The surface this binder covers on MraZ, a bacterial transcriptional regulator, is a largely hydrophobic patch formed by helices and nearby loops, with charged side chains around it.

Target sequence: MNSFRGRYTNKIDSKGRVSVPAKFRAVSIAQGLNGIICFPPLSEGKFIEGCGPAFSEEIDRMLDRLDPFSEERDMLASVLLGESAELMFDADGRVNLPDNLRELAGLTDEVVFVGAGPRFQIWEPGAYAAFAVEAQKRVPGFRELLKSTQASLRPEGGGGR

Starting binder: MKTRAEQAAEIIKRIMKKAKERGDIDVLRELLKFLEELGPAFFPEEERMELIDLAEELIEELE

Co-folded model of the target and the binder:
Amino acid sequence: MNSFRGRYTNKIDSKGRVSVPAKFRAVSIAQGLNGIICFPPLSEGKFIEGCGPAFSEEIDRMLDRLDPFSEERDMLASVLLGESAELMFDADGRVNLPDNLRELAGLTDEVVFVGAGPRFQIWEPGAYAAFAVEAQKRVPGFRELLKSTQASLRPEGGGGR
Amino acid sequence: MKTRAEQAAEIIKRIMKKAKERGDIDVLRELLKFLEELGPAFFPEEERMELIDLAEELIEELE
Repeated sequence: MNSFRGRYTNKIDSKGRVSVPAKFRAVSIAQGLNGIICFPPLSEGKFIEGCGPAFSEEIDRMLDRLDPFSEERDMLASVLLGESAELMFDADGRVNLPDNLRELAGLTDEVVFVGAGPRFQIWEPGAYAAFAVEAQKRVPGFRELLKSTQASLRPEGGGGR
Repeated sequence: MKTRAEQAAEIIKRIMKKAKERGDIDVLRELLKFLEELGPAFFPEEERMELIDLAEELIEELE
């Protein structure tokens, strides 16, 4: 497993403990961490960004291709990486979400884990539902593209829509 | 004050300008790849597209 995929709803307790989906745990463990990395989005979003170590390493590789002696490289690294938290799995596959991240995302009693390929997000369910409705409006061409790509496995794509 | 996304965008623009001045198309291509593949995690869509447009323009000028 090398991508975070799927959508999973789990309960979060009053202390911030939540079970991470088994498939997401497997991805991060395969990347070398018995946990996940979480950070606030740089945008004004009201969700938590999550990843395994592979995503963080991709950022490190990008930074390594910049001028290693420049202040700009160091400043960018601080802005992109400086707010991350490494959250270890307990014996039951749960993590403790820090108070600041729970407050940012407005979490109360349930969370939605949403896979996004190299990373995932953690949302309050109502906020995610509202976001998903708006995102679907922006992506109808993407969904049609995916359907068209699968249908056009035949050479006569135009006729085989 | 500036948000983290605004800070990152300003830093990226400065890196692009310096890369263009020294003819370092590889840095510009690496930033473009970052903005396209990882950038949605970091930037509002409008800011991300502005940065992408700038990187593409600078790459074209160096070709």

The binder's first helix lies against target L42, E72, M75 and L76, and its second against F55, I59, M62 and R65. Nothing here is measured in a lab: structures and outcomes alike are computed. Each candidate carries one or more substitutions in the template, the best design so far, and is compared with it.

Does the P44S candidate bind better or worse than the template? Neither; predicted binding is about the same, and the template stays. The binder's loop proline rests against target S43, whereas serine finds no lasting partner. That contact appears to be dispensable.

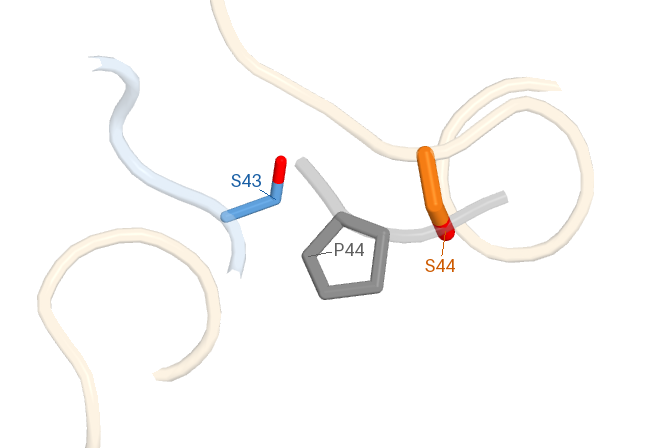
P44S beside target S43, with the old side chain in gray, the new one in orange and the target in blue. Throughout, dashed lines are the polar contacts of just the one model drawn; the text follows the consensus of the predictions, so the two can differ.

Does combining R4P, V27I and P40S enhance affinity? Yes, predicted affinity rises, and this candidate becomes the template. In the first helix, proline 4 keeps arginine's contact with target L42 but gives up E83 and the hydrogen bonds to the backbone of target P40 and V79. In the second helix, valine 27 only grazes target R65 and L66, while the larger isoleucine settles against P68 and F69. Binder position 40 skims target R119 before and after. The added hydrophobic packing could explain the gain, but no single substitution can be credited.

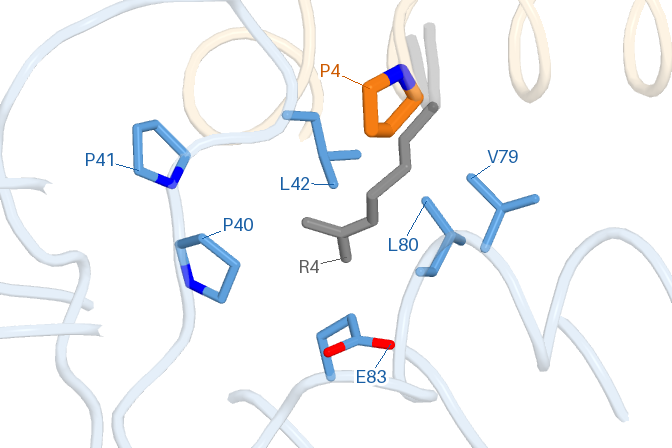
R4P, with target P40, L42, V79 and E83 among the residues shown.

Is L38M worth synthesizing for tighter binding? Yes, it is predicted to bind better and is carried forward. Leucine, in the binder's second helix, meets target F55 and E58, and methionine reaches I59 as well. Its longer, flexible chain probably follows this mostly nonpolar surface more closely. Elsewhere, binder A5 gains contact with target S43, and binder T3 leaves target E44.

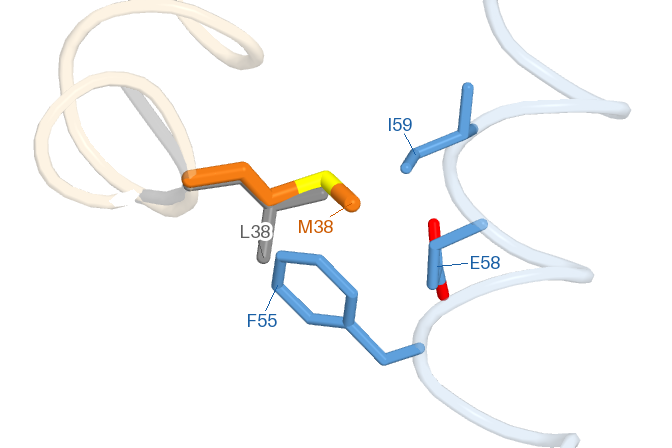
L38M with target F55, E58 and I59.

Does E30N weaken the interaction? No, the modelled interaction is essentially unaffected, so the template is kept. Like the glutamate it replaces in the second helix, asparagine lies against target M62 and R65, and it adds a hydrogen bond to the M62 backbone. That may be offset by binder I15, K18 and A19 losing target F69, and by binder E37 nearing the like-charged target E58. A negative charge at position 30 seems optional.

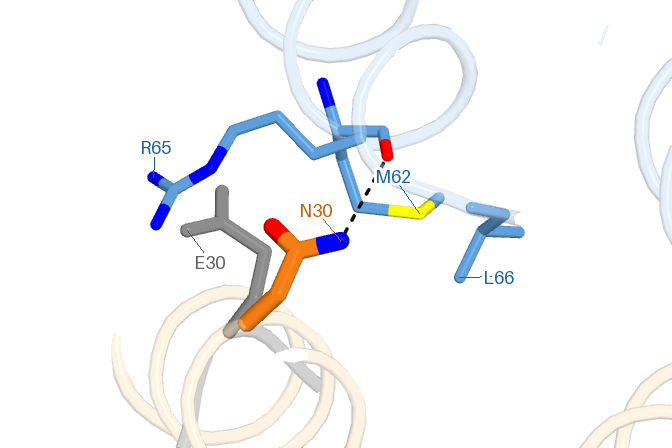
E30N with target M62, R65 and L66.

Would ordering T3I, I11K and E30K together give a better binder? No, the prediction is for a far worse one, which is set aside. In the template, binder T3 brushes target L42, I11 sits against E72, M75 and L76, and E30 meets M62 and R65. The candidate cannot be placed reliably on the target, so its contacts are unknown. Lysine could be unwelcome beside either nonpolar side chains or an arginine, but this candidate cannot separate the causes.

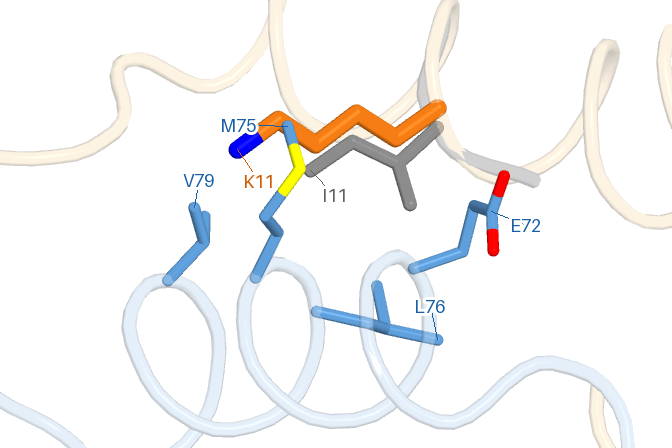
I11K laid onto the template's pose, with target E72, M75, L76 and V79.

If D24N were made, would binding suffer? Yes, it is expected to, and aspartate stays. This residue lies in the loop between the binder's first two helices, and neither side chain has a persistent target partner. The contacts do not explain the loss, though the negative charge might help stabilize the loop.

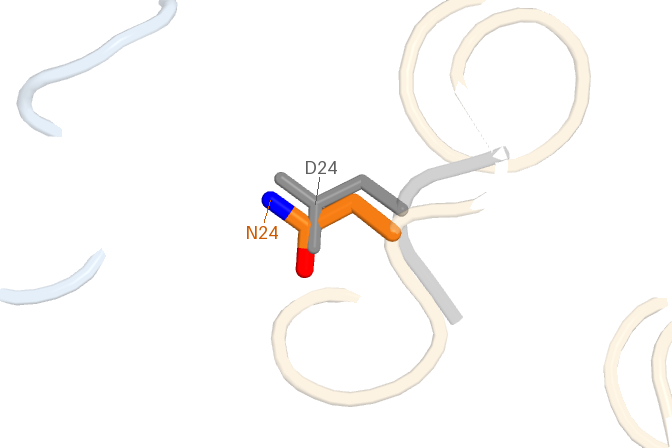
D24N, with no target residue close enough to be drawn.

Does R22E bind better or worse than the template? Worse; predicted binding drops, and it is not adopted. Arginine, late in the binder's first helix, leans on target F69, whereas glutamate makes no lasting contact. Binder K18 also stops packing against target E72. A long, positive side chain probably suits the aromatic ring better than a short, negative one.

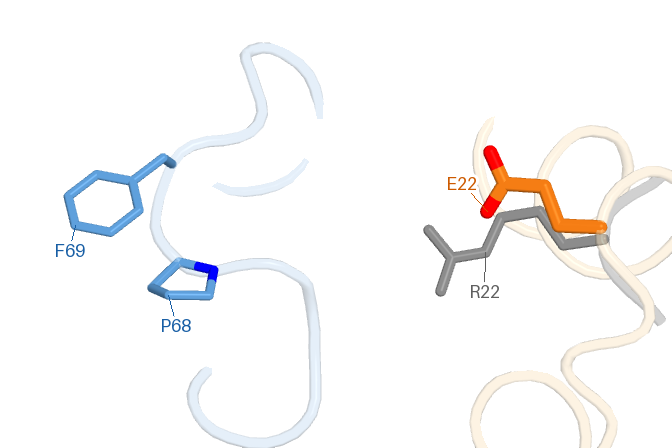
R22E with target P68 and F69.

Does F42M show enhanced affinity? No, computed affinity is diminished, and phenylalanine is retained. From the second helix, its ring nestles among target L42, F55, I59 and L80. Methionine keeps the aliphatic partners but misses F55, suggesting that this pocket prefers a broad aromatic side chain. Neighbouring contacts shift too: binder S40 loses a hydrogen bond to target R119, and a new salt bridge from binder R14 to target E72 does not make up the difference.

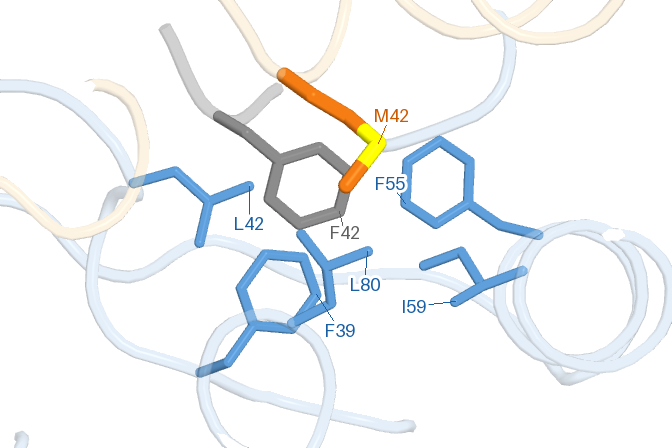
F42M with target F39, L42, F55, I59 and L80.

Is I11V worth making for tighter binding? No, it is predicted to bind worse, so the template stands. Both side chains reach from the first helix to target E72, M75 and L76, so the partners alone do not explain the drop. Valine is one carbon smaller and may fill the space less snugly.

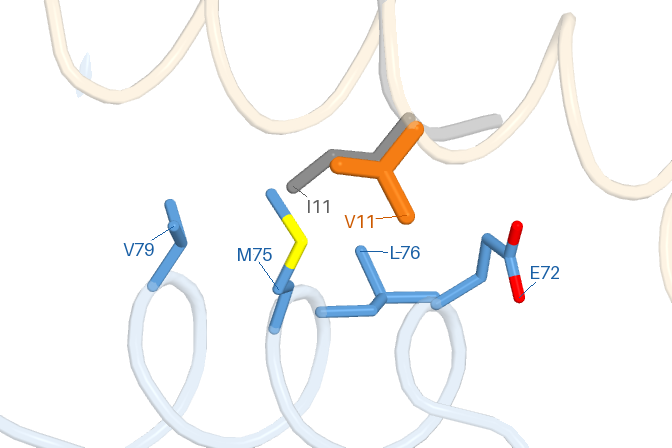
I11V with target E72, M75, L76 and V79.

Does E30K alone weaken the interaction? Yes, the modelled interaction is far weaker, and glutamate stays. Lysine loses glutamate's contact with target M62 and puts a positive charge next to R65. Since neutral asparagine is tolerated here, repulsion is a likelier cause than the missing negative charge. This substitution could by itself account for the earlier poor result with T3I and I11K.

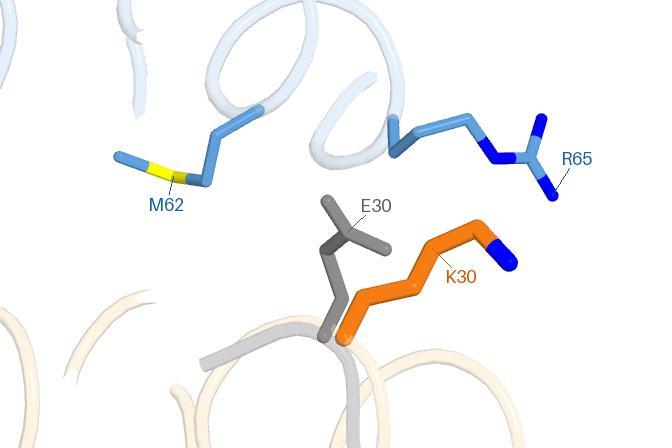
E30K with target M62 and R65.

Would A5L, L31A and M38W together make a better binder? No, a far worse one is predicted, and none is kept. Leucine 5 preserves alanine's backbone hydrogen bond with target L42 but loses S43. Shortening binder L31 removes its contact with target L66. Tryptophan 38 hydrogen-bonds to target E58 but abandons the nonpolar F55 and I59 that methionine covers. Binder I15, A19 and I27 also lose target F69. Lost hydrophobic packing is a plausible cause, though it cannot be pinned on one substitution.

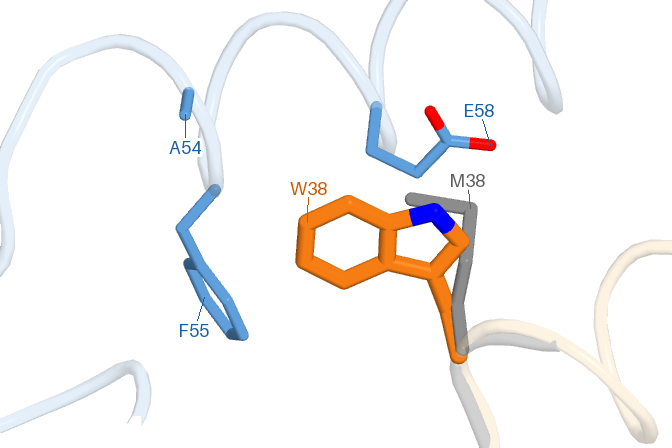
M38W with target A54, F55 and E58, the old binder laid onto the new pose.

If only A5L were made, would binding suffer? Yes, predicted binding falls sharply, and alanine stays. Leucine, near the start of the first helix, keeps the backbone hydrogen bond to target L42 and the packing against L42 and S43. However, binder S40 and A41 lose target R119, and binder P44 loses S43. The bulkier side chain may wedge this end of the interface apart. This result also leaves the individual effects of L31A and M38W unknown.

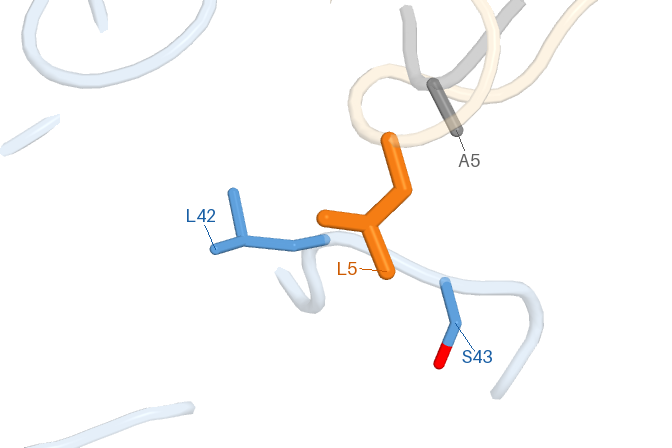
A5L with target L42 and S43.

Does F34M bind better or worse than the template? Far worse by prediction, so it is dropped. Both residues touch target M62 from the second helix, but with methionine, binder A5, A19 and I27 lose target S43, F69 and P68, respectively. Such scattered losses suggest that the rigid ring helps seat the whole binder.

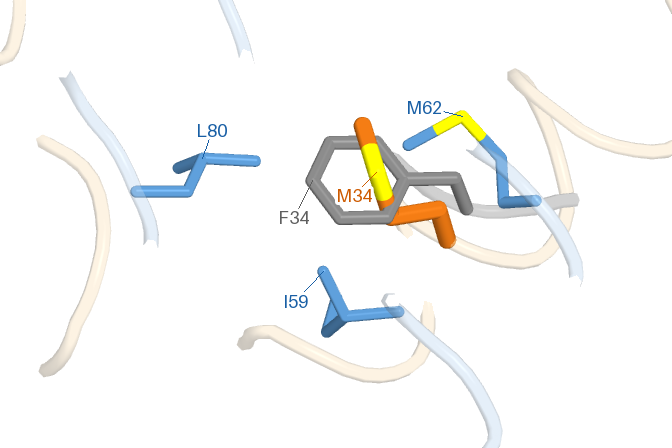
F34M with target I59, M62 and L80.

Does combining P4M, K18E and P44I enhance affinity? No, computed affinity is greatly diminished, and the template is unchanged. Methionine 4 adds target V79 to proline's contact with L42. Binder K18, in the first helix, packs against target F69 and forms a salt bridge with E72, whereas glutamate loses both and faces E72 with a like charge. Isoleucine 44 only skims target S43, where proline rests. The charge reversal looks unfavorable, but its share is not isolated.

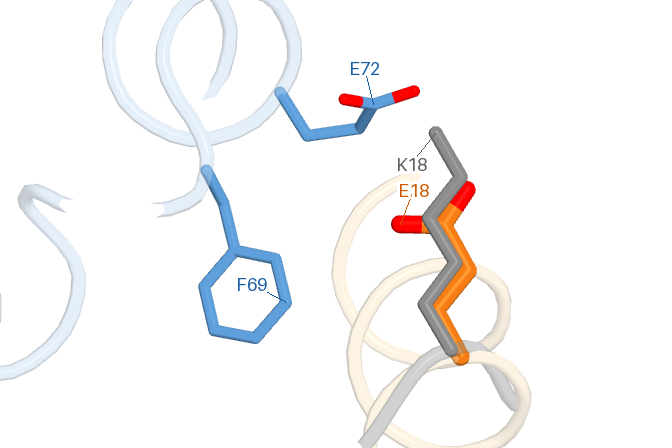
K18E with target F69 and E72.

Is S40R worth synthesizing for tighter binding? Yes, it is predicted to bind better and becomes the template. Serine, in the second helix, hydrogen-bonds to target R119, while arginine merely grazes that residue, which shares its charge. These contacts do not explain the gain. Arginine's greater tendency to form helices may contribute.

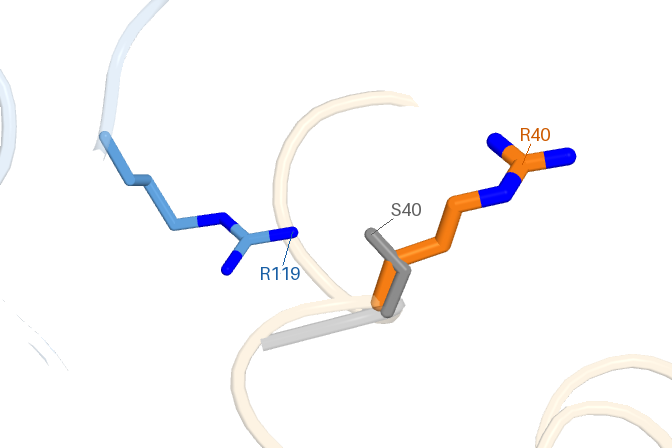
S40R with target R119.

Does P44I alone weaken the interaction? Yes, the modelled interaction weakens greatly, and proline stays. Isoleucine loses proline's contact with target S43, but so does serine, at no apparent cost in an earlier template. The lost contact is therefore a poor explanation. A bulky, branched side chain may instead disturb this binder loop.

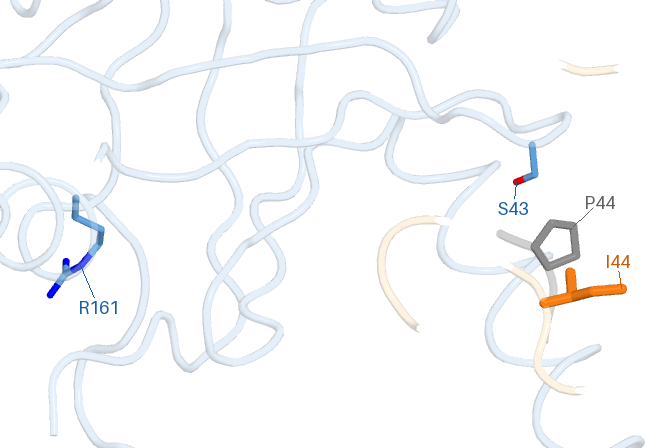
P44I with target S43 and R161.

The best design overall is the S40R candidate, which differs from the start by R4P, V27I, L38M and P40R. It is predicted to bind far better than the starting binder, with a confidently modelled interface.

Final binder: MKTPAEQAAEIIKRIMKKAKERGDIDILRELLKFLEEMGRAFFPEEERMELIDLAEELIEELE

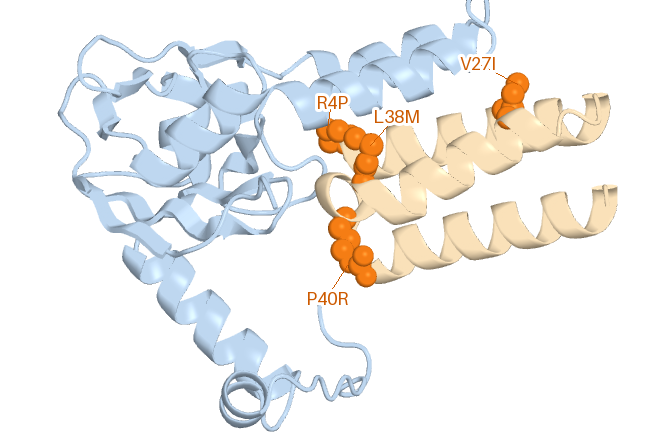
The final complex, with the target in pale blue, the binder in pale orange and side chains that differ from the start as orange spheres.

For this surface of MraZ, the predictions favor a well-filled hydrophobic centre. That means binder F34 against target M62 and L80, F42 in the pocket of target F39, L42, F55, I59 and L80, M38 across target F55, E58 and I59, and I11 against target M75 and L76. Methionine in place of either ring, or valine at 11, is disfavored. Binder position 5 does better with a small alanine, its backbone bonded to target L42, than with leucine, and position 44 accepts proline or serine but not isoleucine.

Around that centre, the predictions favor glutamate or asparagine at binder position 30, and argue against lysine there, beside target R65. Binder K18 complements target E72, although it is never varied alone, just as P4 and I27 are supported only as part of a group. Binder R22 is preferred to glutamate, and D24 and R40 are favored for reasons the contacts leave open.